# Editing a minibinder against a DUF3168 domain-containing protein

Target sequence: MTAQANVDAILTVLNAALSPRKAYDLDKVPSTRPPQYVEITLARRFGANLKRSASTGIVGYRLTVAAVSQTTVSSVRTDLEECRAALEFNRLSVGPAKTTPIQFETNDDADYGSGWFAEYMTFTFAIGA

Starting binder sequence: MSEERRELVRLARLYARAPPERRAQFRRDLREAAGAVAELGTEPEEFSPEELENLELVFRENPELGREYEARVRRARQ

The two are predicted to dock like this:
């Protein structure tokens, strides 16, 4: 299963939860940024705890979800809470595979430039290759 | 090329293309990928010039990652 398939599945879930607000892959955010949106990045996880999983074909990921707004800090937090509700503890289907229950990791401030409020959350999960 | 190396190269490129104020978001993922690559004993000479340019930026802005990388390569090659 390709990393892009995982990204596409996550965007489908987030866009359904956020509608009419939009979630984008990091490099697909429109050049004219919407006044309120979410962007994601998916990265492979590596580490001692994952070595045994890698030998069985299970791949770990970290998902970063950034909510961005020109309006208010509360709109950023609302968007993140909705993303977390759609993701945390849920198992996502990606083709024939399912993720482990998605785990919340951390929430922190983000800097998206003057005039923008932003925060991000990270989540972890694993899925069979 | 290993999955670890492919991911590190990808993340370093994203880091280099990102506005400086957004680079902090990549640090955790870069640390994990760099650690995995270093555990394979991968020397800097194994990267292409473009890949090395991006990694040098990462390590210049995040010296602790560079030191961790070098130490881990050294241990892996013992």

The target is a DUF3168 domain-containing protein from Nocardioidaceae, or possibly one domain of it. The site spans several strands and their neighboring loops. It offers basic residues (Arg44, Arg45, Lys51, Arg62), aromatic rings (Phe46, Tyr112, Tyr120) and an acid-rich stretch from Glu105 to Asp111. The 78-residue binder meets this surface with its first two helices.

All structures and binding changes here are computed, by a model that rates predicted interfaces, and none is measured. Every edit is to the binder, and each mutant is built from and compared with the current lead, the best design so far.

## What happens with aspartate 29 to glutamate and glutamate 39 to valine?

The result is a large predicted loss. In the starting binder, Asp29 rests against target Ala43 and pairs with target Arg62, while binder Glu39 pairs with target Lys51. Lengthening one acid and removing the other may disturb both salt bridges, but the mutant cannot be placed reliably.

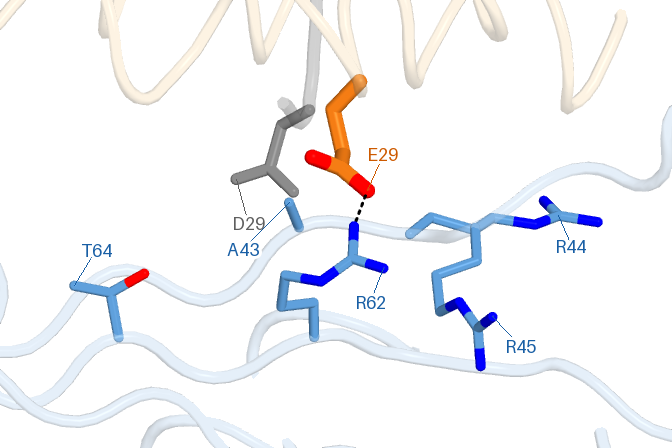
Aspartate 29 to glutamate, with the old side chain gray, the new one orange, and target residues including Ala43 and Arg62 blue. Throughout, dashed lines are the polar contacts of just the one model drawn; the text follows the consensus of the predictions, so the two can differ.

## How do glutamine 25 to asparagine and glutamate 32 to asparagine fare?

This mutant is a far poorer predicted binder. Binder Gln25 lies against target Tyr120, and binder Glu32 bonds to the target's Phe46 backbone and Arg62 side chain. The new arrangement is uncertain, but asparagine is shorter than either residue and has no charge for a salt bridge.

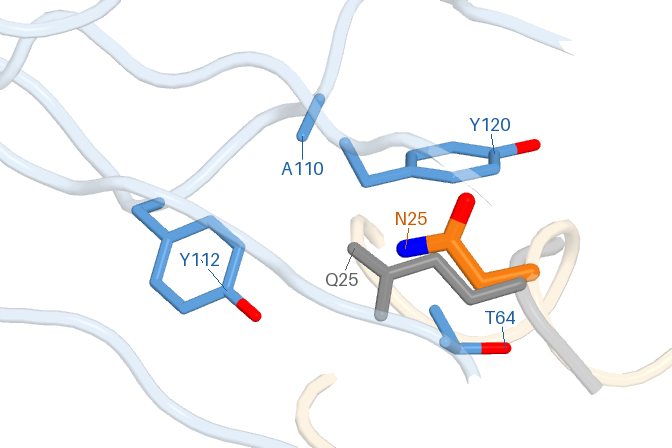
Glutamine 25 to asparagine, overlaid on the earlier design's pose, near target Thr64 and Tyr120.

## What comes of arginine 22 to tyrosine and glutamine 25 to tyrosine?

The predicted effect is strongly negative. The original side chains, both flexible, lean on target Tyr112 and Tyr120 respectively. Two rigid rings may be hard to accommodate there, although no dependable model of the complex shows this.

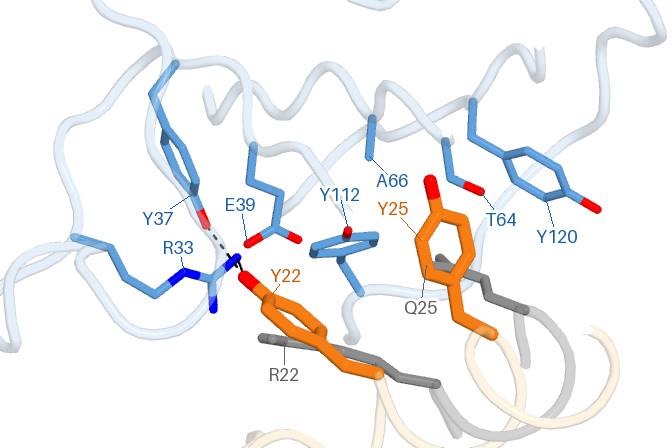
Arginine 22 to tyrosine and glutamine 25 to tyrosine, near target Tyr112 and Tyr120.

## What about arginine 28 to proline with glutamate 39 to aspartate?

The mutant underperforms badly in silico, and its placement is unclear. Binder Arg28 forms a salt bridge with target Glu105, despite lying near the like-charged target Arg62. Proline gives up that pairing and probably distorts the second helix, while the shorter acid may struggle to reach target Lys51.

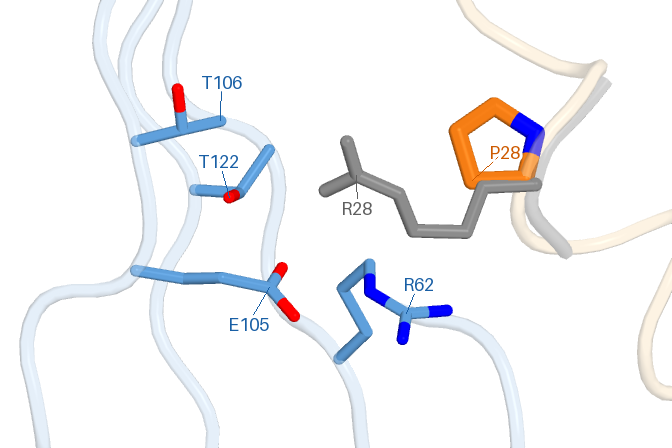
Arginine 28 to proline, beside target Arg62 and Glu105.

## What follows from alanine 18 to glutamine and alanine 24 to histidine?

They bring a predicted gain, and both are carried forward in the current lead. Neither alanine has a consistent partner. Now the binder's loop residue Gln18 grazes target Leu26, and its His24 brushes target Asp109 and Tyr120. Longer side chains plausibly extend the interface, though these contacts are faint and neither edit is tested alone.

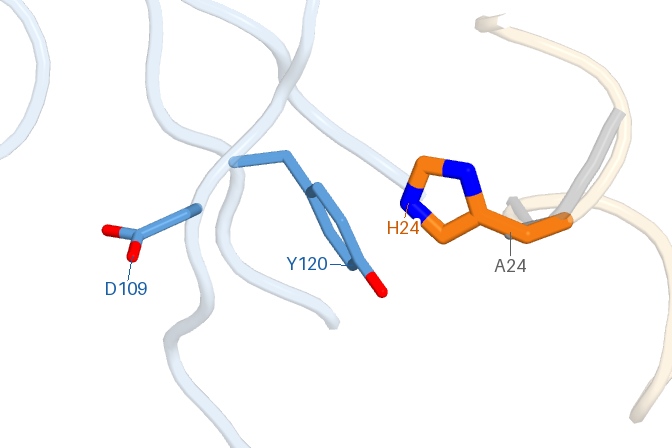
Alanine 24 to histidine, beside target Asp109 and Tyr120.

## What do arginine 10 to threonine and aspartate 29 to glutamine do?

They cause a large predicted loss, leaving no trustworthy binding geometry. Binder Arg10 hydrogen-bonds to the backbone of target Leu42, a reach that threonine probably cannot match. Neutral glutamine also cannot reproduce the salt bridge from binder Asp29 to target Arg62.

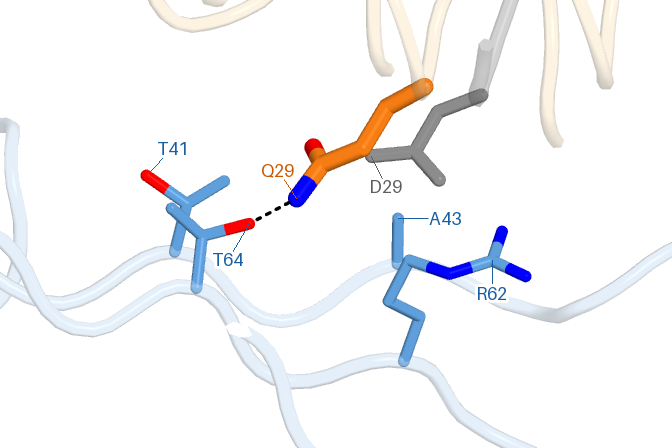
Aspartate 29 to glutamine, near target Ala43 and Arg62.

## How does arginine 17 to lysine combine with aspartate 29 to glutamate?

The combination is a much poorer predicted binder. Binder Arg17 has no regular partner in the current lead, and lysine only skims target Asp27. Binder Glu29 keeps the aspartate's contacts with target Ala43 and Arg62, so the contacts do not explain the loss. This edit also appears in the first mutant, hinting that the acid's length matters.

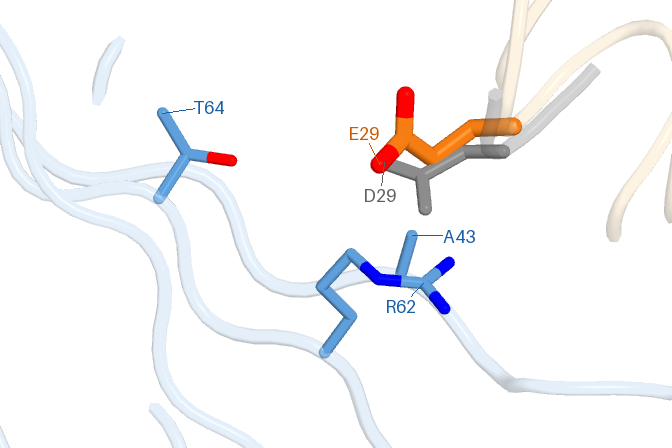
Aspartate 29 to glutamate, with target Ala43, Arg62 and Thr64.

## What is the effect of arginine 17 to glutamate and glutamate 21 to arginine?

The predicted effect is roughly neutral, and the current lead stays. Binder position 17 makes no lasting contact either way. At binder position 21, glutamate touches target Asp111, whereas arginine also reaches target Tyr112 and Gly113. A wider footprint does not guarantee a predicted gain.

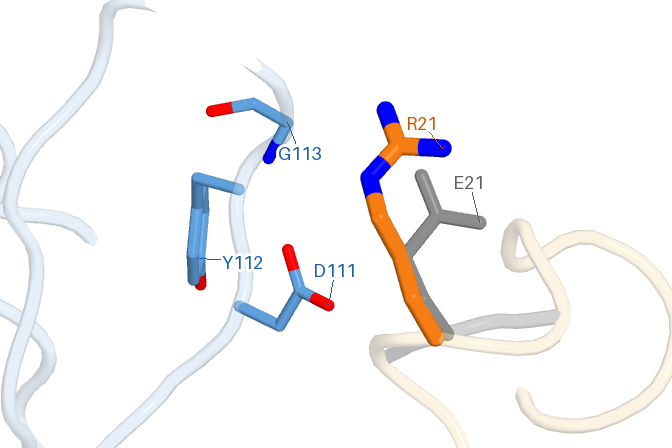
Glutamate 21 to arginine, along target Asp111, Tyr112 and Gly113.

## How do arginine 28 to leucine and glutamate 32 to aspartate perform?

They underperform by a wide margin in silico. Binder Leu28 still touches target Arg62, without the charge repulsion, but forfeits the salt bridge to target Glu105. Binder Asp32 keeps its pairing with target Arg62 but loses the hydrogen bond to the target's Phe46 backbone. Binder Ala33 also leaves that residue, and a new contact between binder Leu11 and target Ala43 apparently cannot compensate.

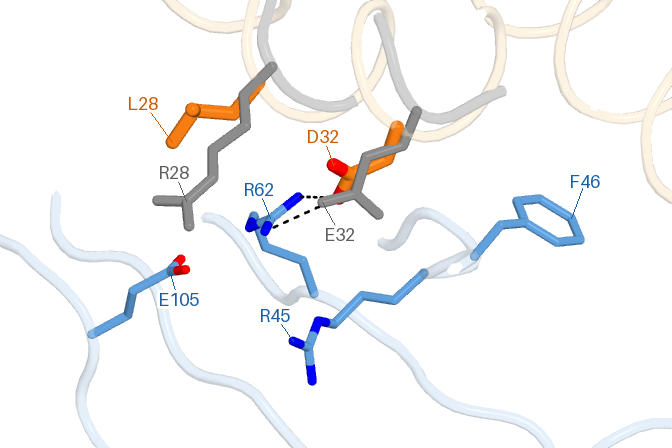
Arginine 28 to leucine and glutamate 32 to aspartate, near target Phe46, Arg62 and Glu105.

## What happens with glutamate 21 to glycine and arginine 22 to methionine?

This mutant is a far better predicted binder and becomes the current lead, adding both edits to Gln18 and His24. Where binder Glu21 rests against target Asp111, glycine makes a hydrogen bond between the two backbones. Where binder Arg22 contacts only target Tyr112, methionine nestles among target Ala110, Asp111, Tyr112 and Ala118.

Nearby, binder Pro19 now meets target Tyr112, and binder His24 settles onto target Ala110 and Tyr120. Binder Arg28 loses both its repulsion with target Arg62 and its salt bridge to target Glu105. Removing an acid beside an acidic loop while adding a flexible, nonpolar side chain probably allows a closer fit, but the credit belongs to the pair.

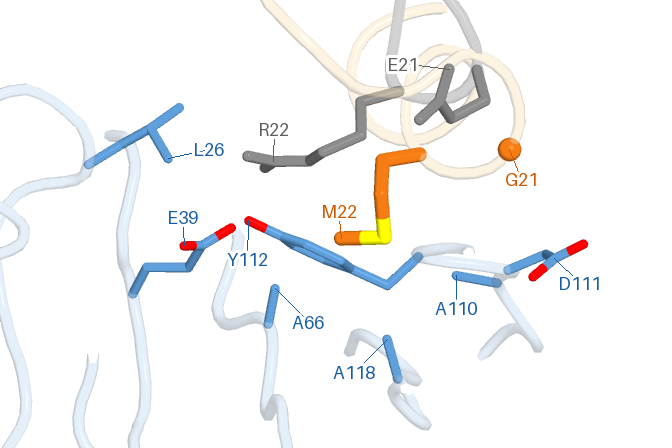
Glutamate 21 to glycine and arginine 22 to methionine, with target Ala110, Asp111, Tyr112 and Ala118.

## What comes of glutamine 18 to arginine and methionine 22 to glutamine?

The outcome is a predicted loss. Binder Arg18 stays against target Leu26 and adds a salt bridge to target Glu39. However, binder Gln22 retains only target Tyr112 of methionine's partners, and the binder's Pro19, His24 and Gln25 all lose packing. The new charge pair seems insufficient to replace a snug nonpolar fit.

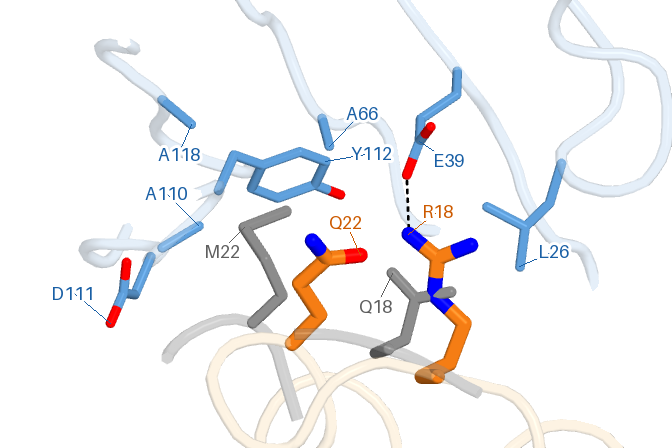
Glutamine 18 to arginine and methionine 22 to glutamine, near target Leu26, Glu39 and Tyr112.

## What about glutamate 7 to arginine with phenylalanine 26 to isoleucine?

The predicted effect is sharply negative, and the mutant's position is unresolved. Binder Glu7 lies against target Arg44 and Phe46 and hydrogen-bonds to the former's backbone, while binder Phe26 now rests on target Thr41. A positive charge beside target Arg44 could be repelled, and losing the ring may also contribute.

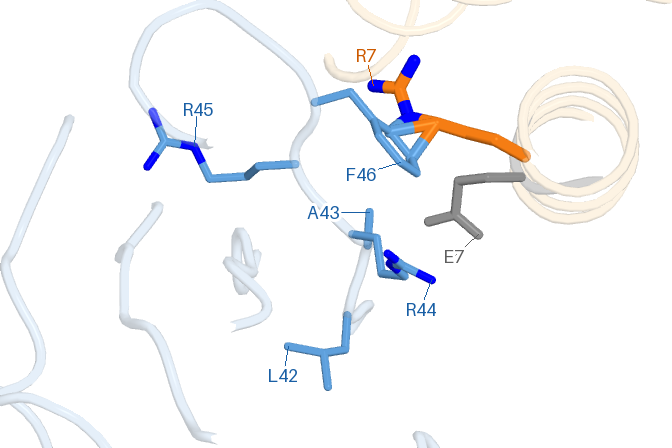
Glutamate 7 to arginine, near target Arg44, Arg45 and Phe46.

## How do glutamine 25 to tyrosine and glutamate 32 to leucine fare?

They produce a large predicted loss. Binder Gln25 fits against target Thr64 and Tyr120, and binder Glu32 now pairs with both target Arg45 and Arg62 while keeping its backbone bond. Leucine's side chain can make none of these polar links, and tyrosine may be too bulky. With no reliable structure, both explanations are tentative.

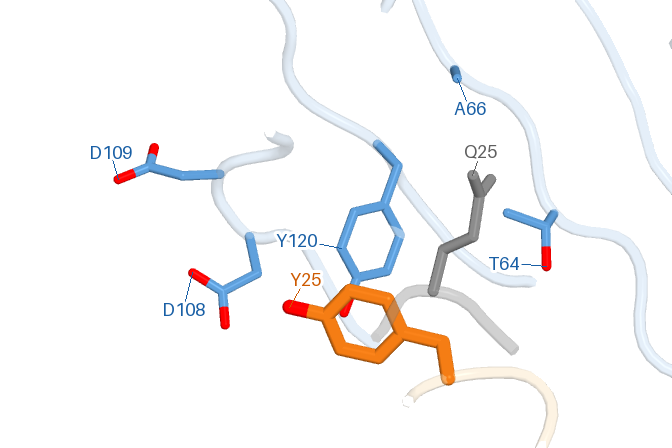
Glutamine 25 to tyrosine, near target Thr64, Ala66 and Tyr120.

## What follows from glutamine 18 to methionine and glycine 21 to tyrosine?

The mutant greatly underperforms in silico and finds no convincing placement. In the current lead, Gln18 touches target Leu26 and Gly21 bonds to the backbone of target Asp111. A large ring could obstruct that close approach, though the effect of methionine cannot be separated out.

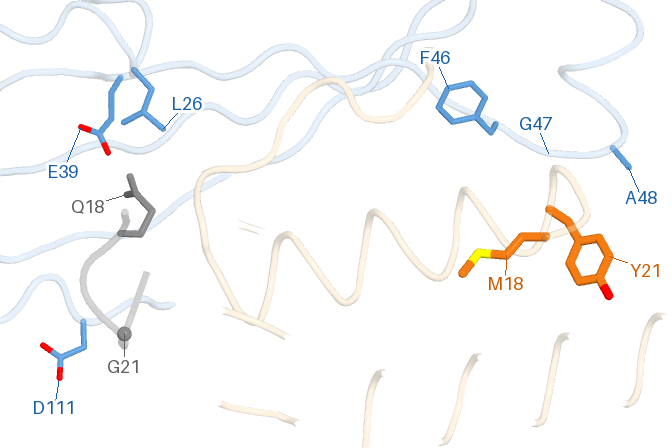
Glutamine 18 to methionine and glycine 21 to tyrosine, overlaid on the earlier design's pose, with target Leu26 and Asp111.

## What do glutamate 4 to leucine and arginine 28 to alanine do?

They make a much poorer predicted binder whose contacts are uncertain. Binder Glu4 lies against target Phe46, and binder Arg28 against target Arg62 and Thr106. Leucine could in principle suit an aromatic neighbor, so the lost reach of arginine is a plausible, unproven cause.

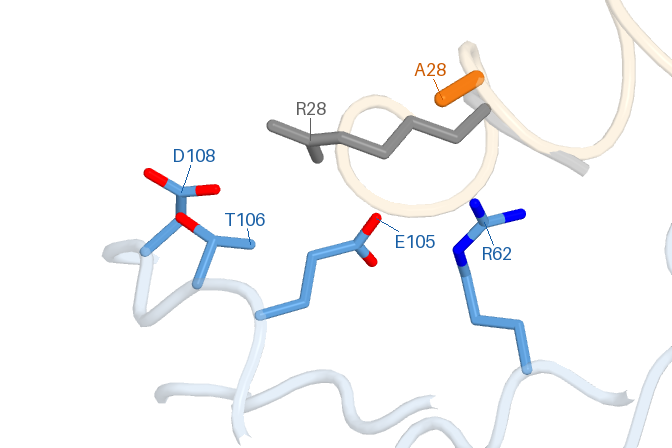
Arginine 28 to alanine, overlaid on the earlier design's pose, near target Arg62 and Thr106.

## How does phenylalanine 26 to valine combine with glutamate 32 to methionine?

A large predicted loss follows, with no well-defined complex. Valine shrinks the side chain facing target Thr41. Methionine offers length but lacks the carboxylate that engages the target's Arg45, Arg62 and Phe46 backbone, which again suggests that binder position 32 needs its acid.

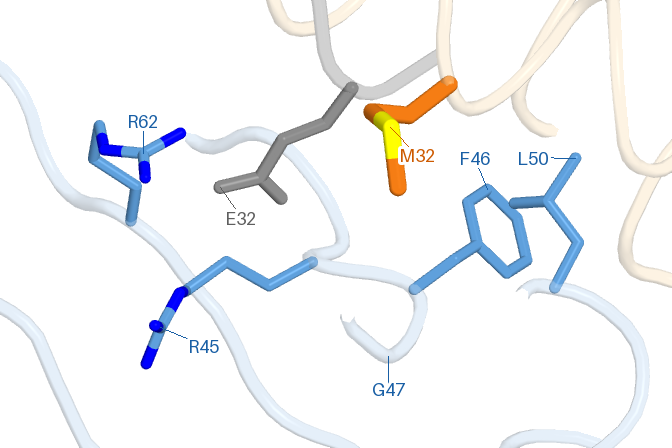
Glutamate 32 to methionine, near target Arg45, Phe46 and Arg62.

## What is the effect of glutamate 3 to serine and glycine 21 to proline?

The predicted effect is negative. At binder position 3, a salt bridge to target Arg44 becomes a hydrogen bond. Proline, which has no backbone amide hydrogen, touches target Asp111 without glycine's backbone bond, and binder Met22 loses contact with that residue too. Either edit could account for the decline.

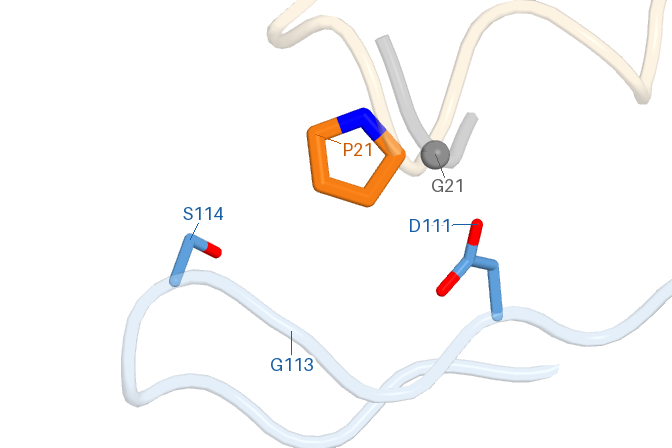
Glycine 21 to proline, beside target Asp111, Gly113 and Ser114.

## How do glutamine 25 to lysine and phenylalanine 26 to valine perform?

The mutant about ties the current lead in silico, so neither edit is kept. Binder Lys25 preserves the contacts with target Thr64 and Tyr120, reaches target Ala66 and pairs with target Glu39. Binder Val26 still touches target Thr41. This points to the loss of binder Glu32 as the trouble in the earlier Val26 mutant, unless lysine is masking a cost here.

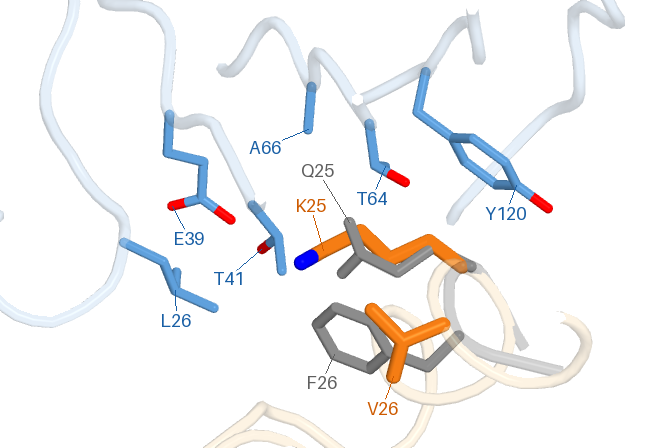
Glutamine 25 to lysine and phenylalanine 26 to valine, with target Glu39, Thr41, Thr64 and Tyr120.

## What comes of glycine 21 to asparagine and histidine 24 to glutamine?

The predicted loss is large. Binder Asn21 hydrogen-bonds to the backbone of target Asp111, but the direct link between backbones is gone, as is binder Met22's contact there. Binder His24 bonds to the target's Asp109 backbone and rests on target Ala110 and Tyr120, whereas glutamine merely grazes the tyrosine. A new salt bridge from binder Arg28 to target Asp108 appears unable to offset this.

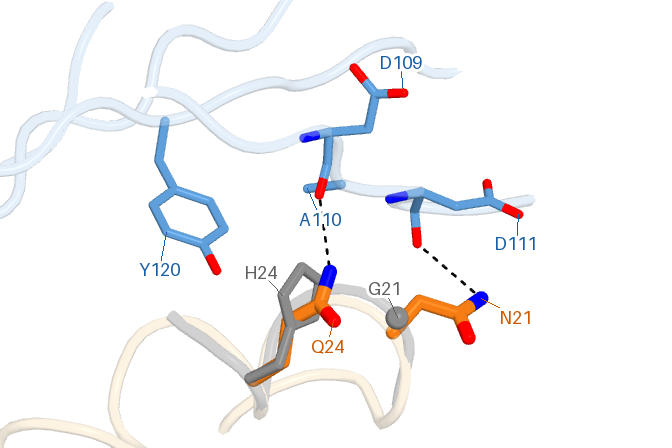
Glycine 21 to asparagine and histidine 24 to glutamine, with target Asp109, Ala110, Asp111 and Tyr120.

## Which design comes out on top?

The best design carries alanine 18 to glutamine, glutamate 21 to glycine, arginine 22 to methionine and alanine 24 to histidine. It is a far better predicted binder than the start, with a confidently modelled interface.

Its sequence: MSEERRELVRLARLYARQPPGMRHQFRRDLREAAGAVAELGTEPEEFSPEELENLELVFRENPELGREYEARVRRARQ

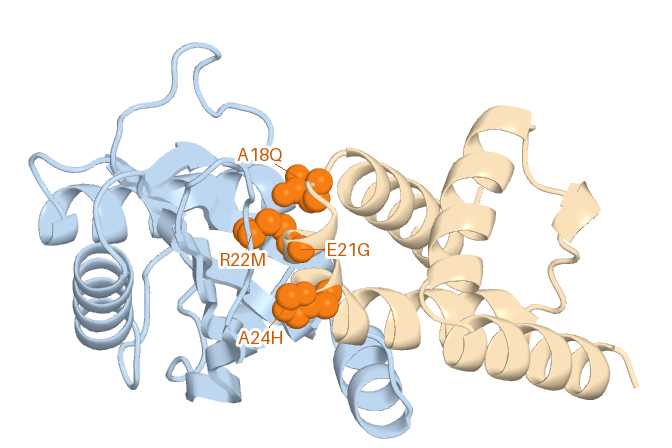
The whole final complex, with the target pale blue, the binder pale orange and the side chains that differ from the start as orange spheres.

## What does this target want from a binder?

Around the target's Arg44, Arg45 and Arg62, the predictions favor acids of a particular length, chiefly binder Asp29 and Glu32. Every mutant altering either shows a large predicted loss, even when the charge is preserved. Binder Glu3, Glu7, Arg10 and Glu39 supply further polar links, Arg28 adds long-reaching packing, and Glu4, Ala33 and Ala36 lie around target Phe46.

Along the target's Asp109 to Tyr112, the predictions favor a close fit: glycine at binder position 21 for a backbone bond, nonpolar methionine at 22, and histidine at 24 for packing and hydrogen bonding. Binder Gln18 extends the interface to target Leu26. Binder position 25 seems to suit a long, flexible side chain, with lysine tolerated alongside valine at 26.

Because the edits come in pairs, these preferences are inferences. On the binder, the predictions argue against proline in the second helix, tyrosine or asparagine at 25, shorter side chains at 28, resizing or neutralizing the central acids, and trading backbone bonds or close packing for an extra salt bridge.